# Reading a minibinder interface on a septum formation initiator protein

A phenylalanine flanked by two prolines marks one loop of the target, a septum formation initiator subfamily protein from Actinomycetes. The binder is a helical miniprotein of 89 residues.

Target sequence: MVDRADLEAVARQLGREPRGVLEISYRCADGQPGVVKTAPKLPDGTPFPTLYYLTHPVLTAAASRLETTGVMREMTERLRQDPDLAAKYRRAHESYLAERDAIESLGTTYSAGGMPDRVKCLHVLIAHSLAKGPGMNPLGDEALALLSGEPGIAEVLRWP

Starting binder: QKLTDAQLRFQYSEYLEILDFAAQEVVENGYSPGSIKKFEKEMEKIGKELDPETLEQFVEKFIKFFLDEDEDEFLRKLLREILRKLLRR

All structures and outcomes here are model predictions, untested by experiment. Each candidate changes the baseline, the best binder so far.

## F21H + E42K

Problem: Say whether F21H + E42K raises predicted binding.

Solution: It doesn't; it lowers it. In the baseline, binder Phe21 rests against the target's Pro47, Pro49, Leu106 and Thr108, while binder Glu42 only grazes the target. Polar histidine probably suits that largely nonpolar patch less well, but the candidate cannot be placed reliably and neither change is isolated.

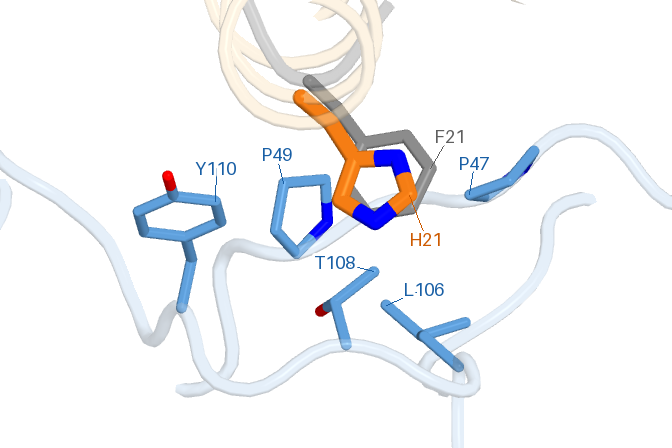
F21H near target Pro47, Pro49, Leu106 and Thr108, with the old side chain gray, the new one orange and the target's residues blue. The close-ups each come from a single predicted structure, whose polar contacts are dashed; only those that persist from model to model count as bonds in the text.

## Q11D + E14T + I18N

Problem: Does Q11D + E14T + I18N compromise predicted binding relative to the baseline?

Solution: Yes, severely. Binder Gln11 has no lasting contact, but Glu14 forms salt bridges with target Arg16 and Arg19, and Ile18 lies against target Thr46 and Phe48. No dependable pose emerges, plausibly because charge pairing and hydrophobic contact disappear together.

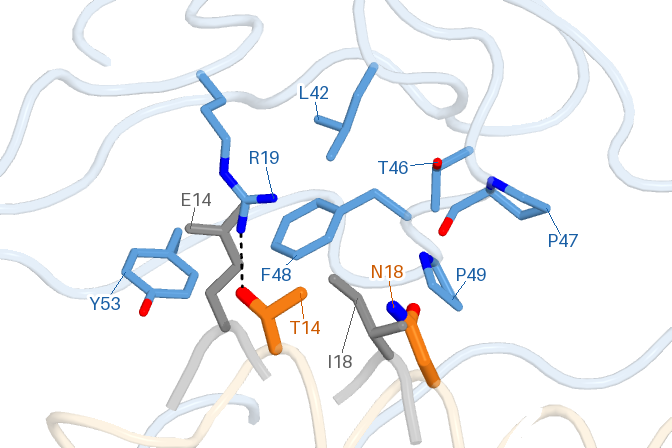
E14T and I18N near target Arg19, Thr46 and Phe48.

## S13M

Problem: Does S13M weaken or strengthen the modelled association?

Solution: It strengthens it. Binder Ser13 hydrogen-bonds to target Tyr53, whereas methionine lies against both Tyr53 and His123. A long, flexible side chain seems to fill the space by these rings better. S13M joins the baseline.

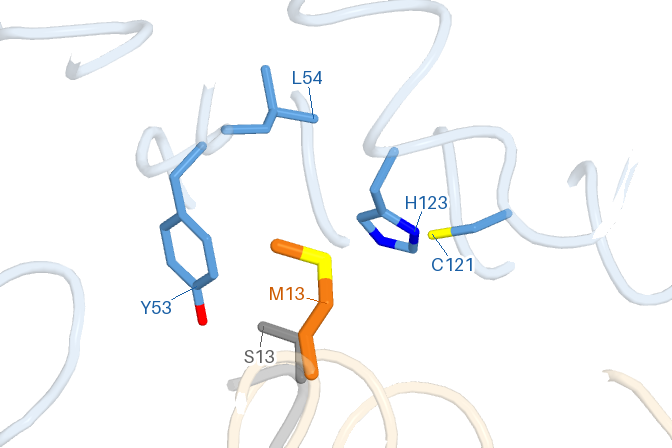
S13M near target Tyr53 and His123.

## D20H + D68F

Problem: What does D20H + D68F do to predicted affinity?

Solution: It lowers it sharply. Binder Asp20 forms a salt bridge with target Lys120, which histidine merely brushes. Binder loop position 68 stays marginal, near target Arg118. Removing two acids beside these basic residues is a likely cause.

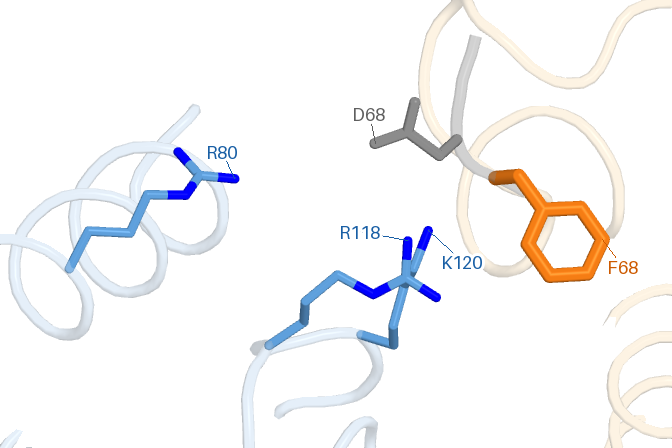
D68F near target Arg118 and Lys120.

## E14Y + D20W

Problem: Say whether E14Y + D20W raises predicted binding.

Solution: It doesn't; it lowers it greatly. Binder Tyr14 hydrogen-bonds to target Arg19 and touches Leu42 and Phe48, while binder Trp20 hardly reaches the target. The salt bridges from both positions vanish, and new ones from binder Asp68 and Glu71 apparently cannot compensate.

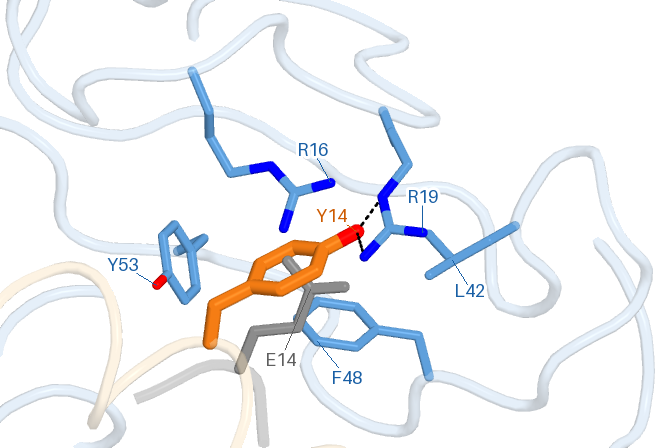
E14Y near target Arg16, Arg19, Leu42 and Phe48.

## R9E + F10Y + K45A

Problem: Does R9E + F10Y + K45A compromise predicted binding?

Solution: No, it roughly matches the baseline. Binder position 9 trades a salt bridge with target Glu67 for a hydrogen bond to Ser64. Binder Tyr10 adds hydrogen bonds to target Thr60 and the Thr55 backbone, while Ala45 gives up lysine's links to target Asp44 and Thr46. Gains and losses may cancel, and the baseline stands.

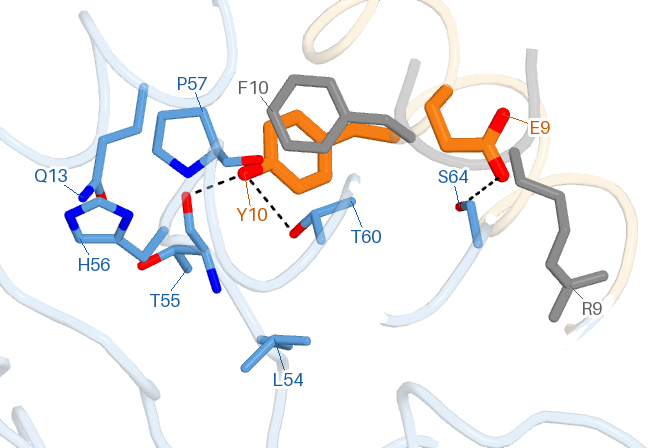
F10Y and R9E near target Thr55, Thr60 and Ser64.

## F10R

Problem: Does F10R weaken or strengthen the modelled association?

Solution: It strengthens it. Binder Phe10 touches target Pro57 and Thr60. Arginine lies along Tyr53, Thr60 and His123 and hydrogen-bonds to the Leu54 backbone, suggesting that this spot rewards a long side chain with a polar tip. F10R is carried forward.

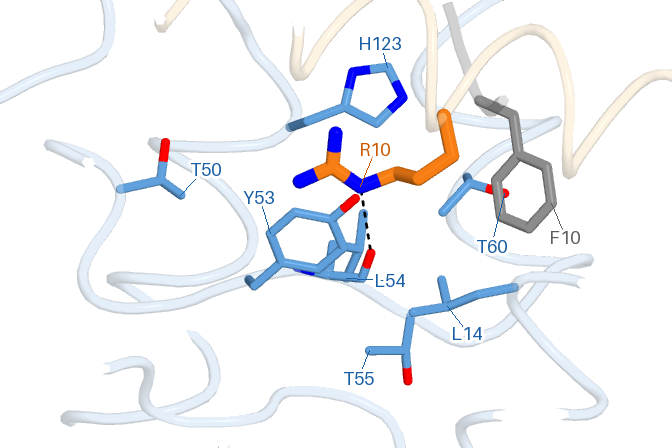
F10R near target Tyr53, Leu54, Thr60 and His123.

## D20G

Problem: What does D20G do to predicted affinity?

Solution: It lowers it steeply. Binder position 20 loses its salt bridge and all lasting contact with target Lys120, and the binder shifts. This lone change shows that Asp20 matters in the model, though glycine may also loosen the first helix.

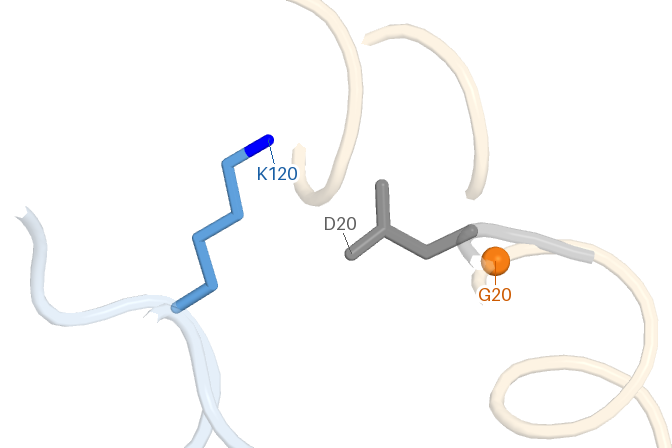
D20G near target Lys120.

## Q24E + F66Y

Problem: Say whether Q24E + F66Y raises predicted binding.

Solution: It does. Binder position 24 stays against target Tyr110 and gains a salt bridge to Lys120. In the binder's third helix, position 66 still touches Lys120, while its backbone hydrogen bond moves from that residue to Arg118. A second acid by the lysine plausibly helps, but the effects cannot be separated. Both changes are kept.

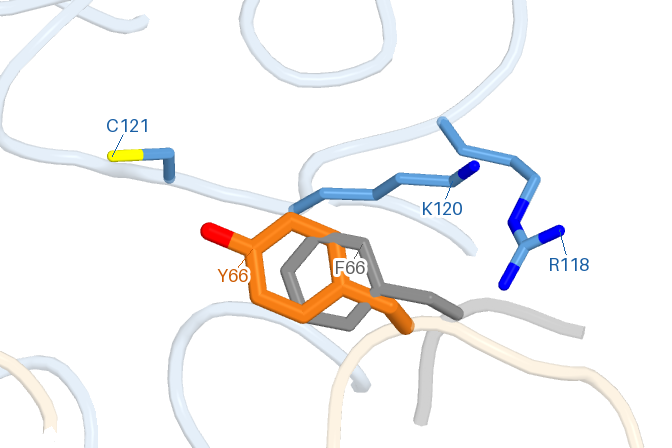
F66Y near target Arg118 and Lys120.

## E14R + E28P + E42W

Problem: Does E14R + E28P + E42W compromise predicted binding?

Solution: Yes, heavily, and the pose becomes uncertain. Binder Arg14 would bring positive charge toward target Arg16 and Arg19. Proline removes binder Glu28's side-chain hydrogen bonds to target Thr108 and Thr109 and may distort the helix. Binder position 42 is peripheral in the baseline, so the first two changes are likelier causes.

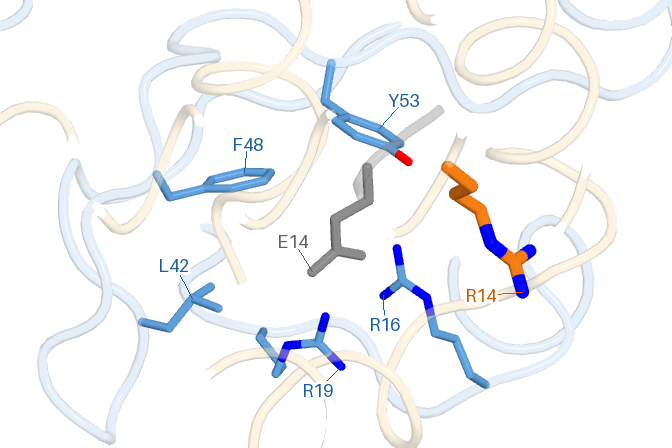
E14R, laid onto the baseline's pose, near target Arg16 and Arg19.

## R9I + D20T + F65V

Problem: Does R9I + D20T + F65V weaken or strengthen the modelled association?

Solution: It weakens it greatly. Binder Ile9 touches target Ser64 instead of pairing with Glu67, which binder Val65 now contacts. Binder Thr20 reaches target Tyr110 but loses the Lys120 salt bridge, and the pose moves. The resemblance to D20G points toward position 20 without proving it.

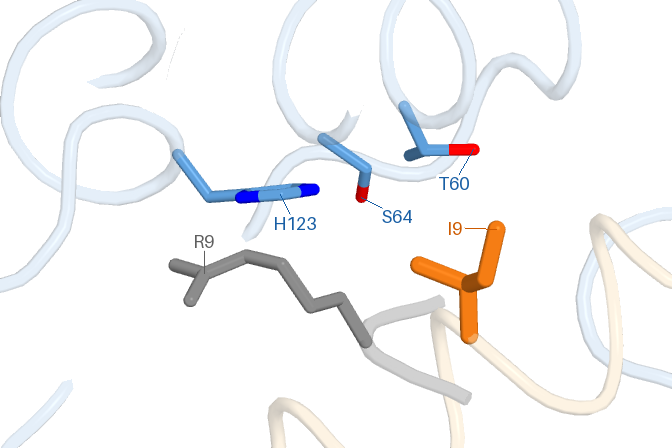
R9I near target Thr60, Ser64 and His123, with the old binder laid onto the new pose.

## E14Q + E24M + F65R

Problem: What does E14Q + E24M + F65R do to predicted affinity?

Solution: It lowers it substantially. Binder Gln14 keeps only a hydrogen bond to target Arg19 in place of two salt bridges, and binder Met24 touches target Tyr110 without pairing with Lys120. Binder Arg65 gains a salt bridge to target Glu67, seemingly too little to offset the missing acids.

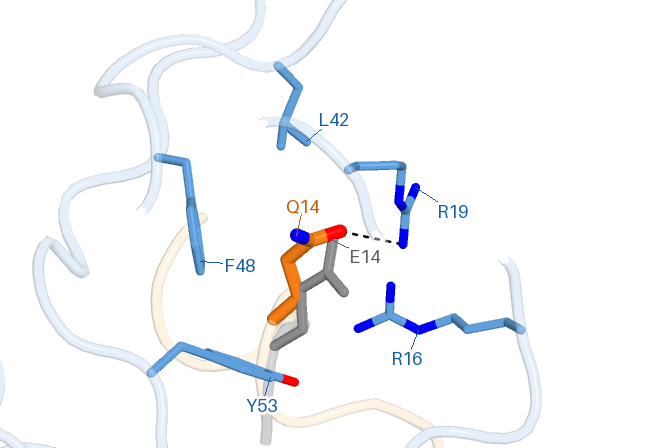
E14Q near target Arg16, Arg19 and Phe48.

## A6L

Problem: Say whether A6L raises predicted binding.

Solution: It doesn't; it lowers it by a wide margin. Binder Ala6 sits against target Ser64 and Arg65. Leucine also reaches Ala61, but binder Arg10 loses hydrogen bonds to target Pro57 and Ser64. The extra bulk probably wedges the helices apart.

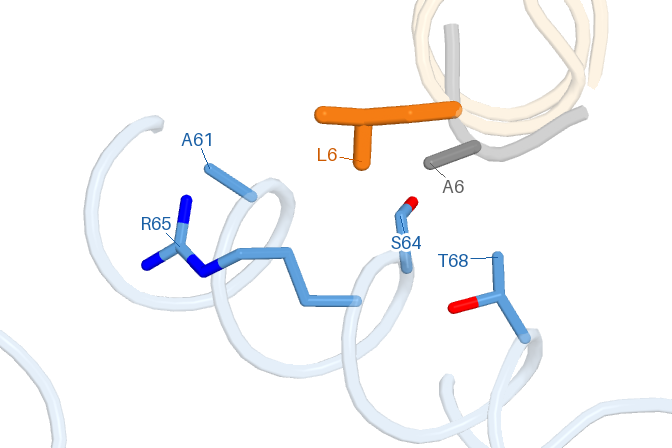
A6L near target Ala61, Ser64 and Arg65.

## R9L + M13N + A22K

Problem: Does R9L + M13N + A22K compromise predicted binding?

Solution: No, it comes out about level. Binder Leu9 gives up the salt bridge to target Glu67. Binder Asn13 keeps methionine's contact with target His123 but loses Tyr53 and Cys121, and binder Lys22 only skims target Pro47. The contacts don't explain the tie, and nothing is carried forward.

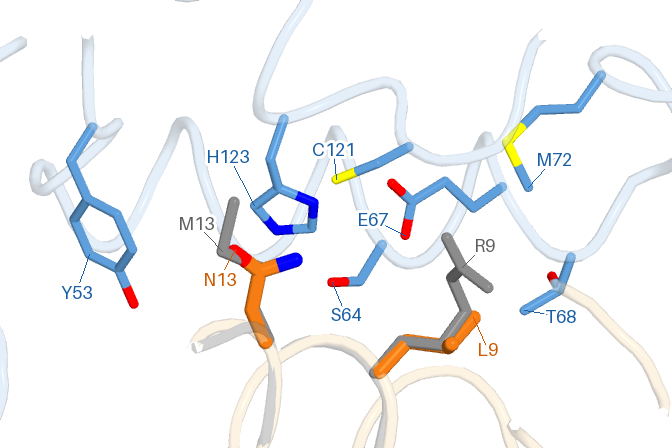
R9L and M13N near target Tyr53, Glu67, Cys121 and His123.

## R9L + E17Q + E25M

Problem: Does R9L + E17Q + E25M weaken or strengthen the modelled association?

Solution: It strengthens it. Binder Leu9 again leaves only faint contacts. Binder Gln17 loses glutamate's hydrogen bond to the target's Gly113 backbone and sits loosely near Phe48, Cys121 and Val124, while binder Met25 gains contact with target Thr108. Removing charge beside these uncharged surfaces may help, though no single change can be credited. All three join the baseline.

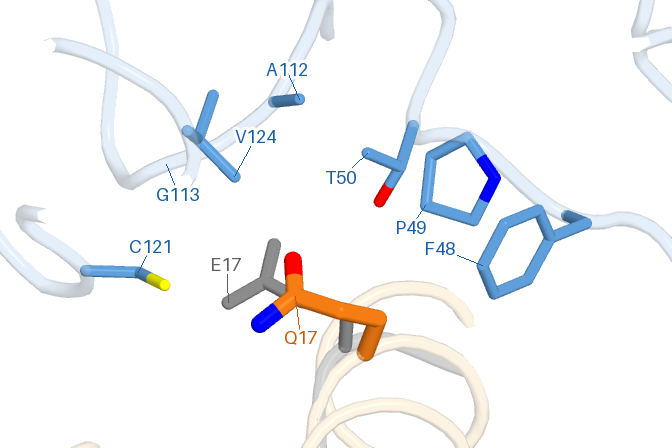
E17Q near target Phe48, Gly113, Cys121 and Val124.

## D20E

Problem: What does D20E do to predicted affinity?

Solution: It lowers it. Binder Glu20 still hydrogen-bonds to target Tyr110 and touches Lys120, but the salt bridge is gone. The charge is unchanged, so the extra methylene probably misplaces the carboxylate.

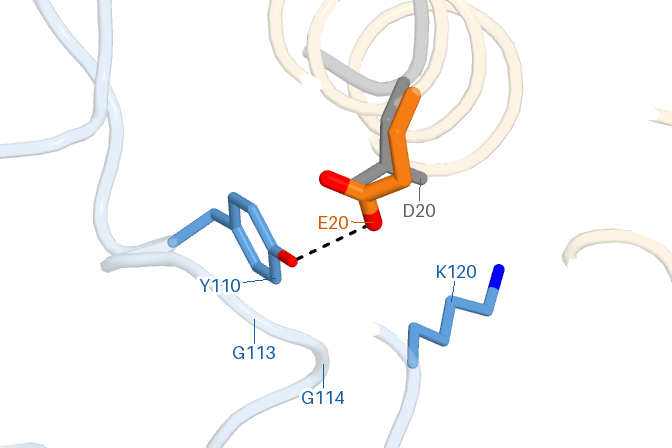
D20E near target Tyr110 and Lys120.

## L9Q

Problem: Say whether L9Q raises predicted binding.

Solution: It doesn't; it lowers it. Binder Gln9 settles against target Ser64, which leucine only brushes. Meanwhile binder Ala6 loses its contacts with target Ser64 and Arg65, and binder Arg10 its hydrogen bond to the target's Pro57 backbone. The cost may come from disturbing these neighbours.

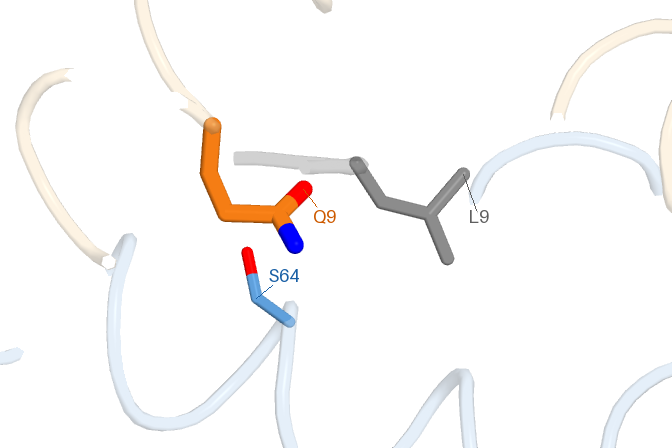
L9Q near target Ser64, with the old binder laid onto the new pose.

## The resulting binder

The best design carries R9L + F10R + M13 from S13M, together with E17Q + Q24E + E25M + F66Y. It is predicted to bind far better than the start, with a confidently modelled interface.

Final binder: QKLTDAQLLRQYMEYLQILDFAAEMVVENGYSPGSIKKFEKEMEKIGKELDPETLEQFVEKFIKFYLDEDEDEFLRKLLREILRKLLRR

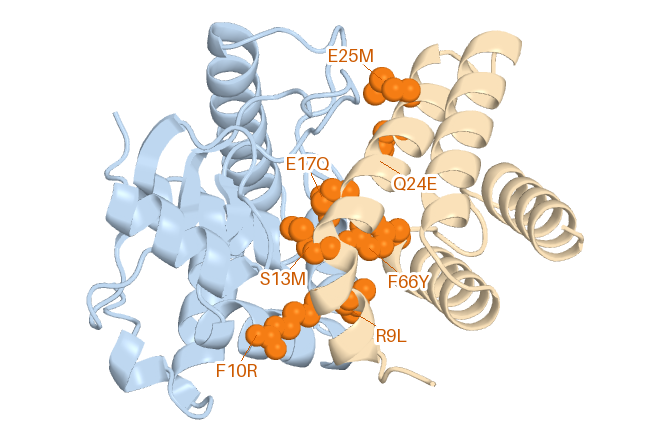
The whole final complex, with the target pale blue, the binder pale orange and side chains that differ from the start as orange spheres.

## What this target wants

The predictions favor a first helix with well-placed acids: Glu14 facing target Arg16 and Arg19, and Asp20 and Glu24 facing target Lys120. The evidence is firmest for Asp20, where even glutamate falls short; positions 14 and 24 change only alongside others.

They also favor a small residue at binder position 6, arginine at 10 by target Thr60, and methionine at 13 by target Tyr53 and His123, although asparagine there is tolerated in one combination. Hydrophobic Ile18 and Phe21 cover the target's Pro47–Phe48–Pro49 loop, with Met25 and Glu28 meeting target Thr108. At binder position 9, leucine is preferred to glutamine, and the original salt bridge appears dispensable.

The changes to avoid, on these predictions, are bulk at binder position 6, any tested replacement of Asp20, loss of the acid at 14, and probably polar residues at 18 and 21. Additional contacts alone do not guarantee better predicted binding.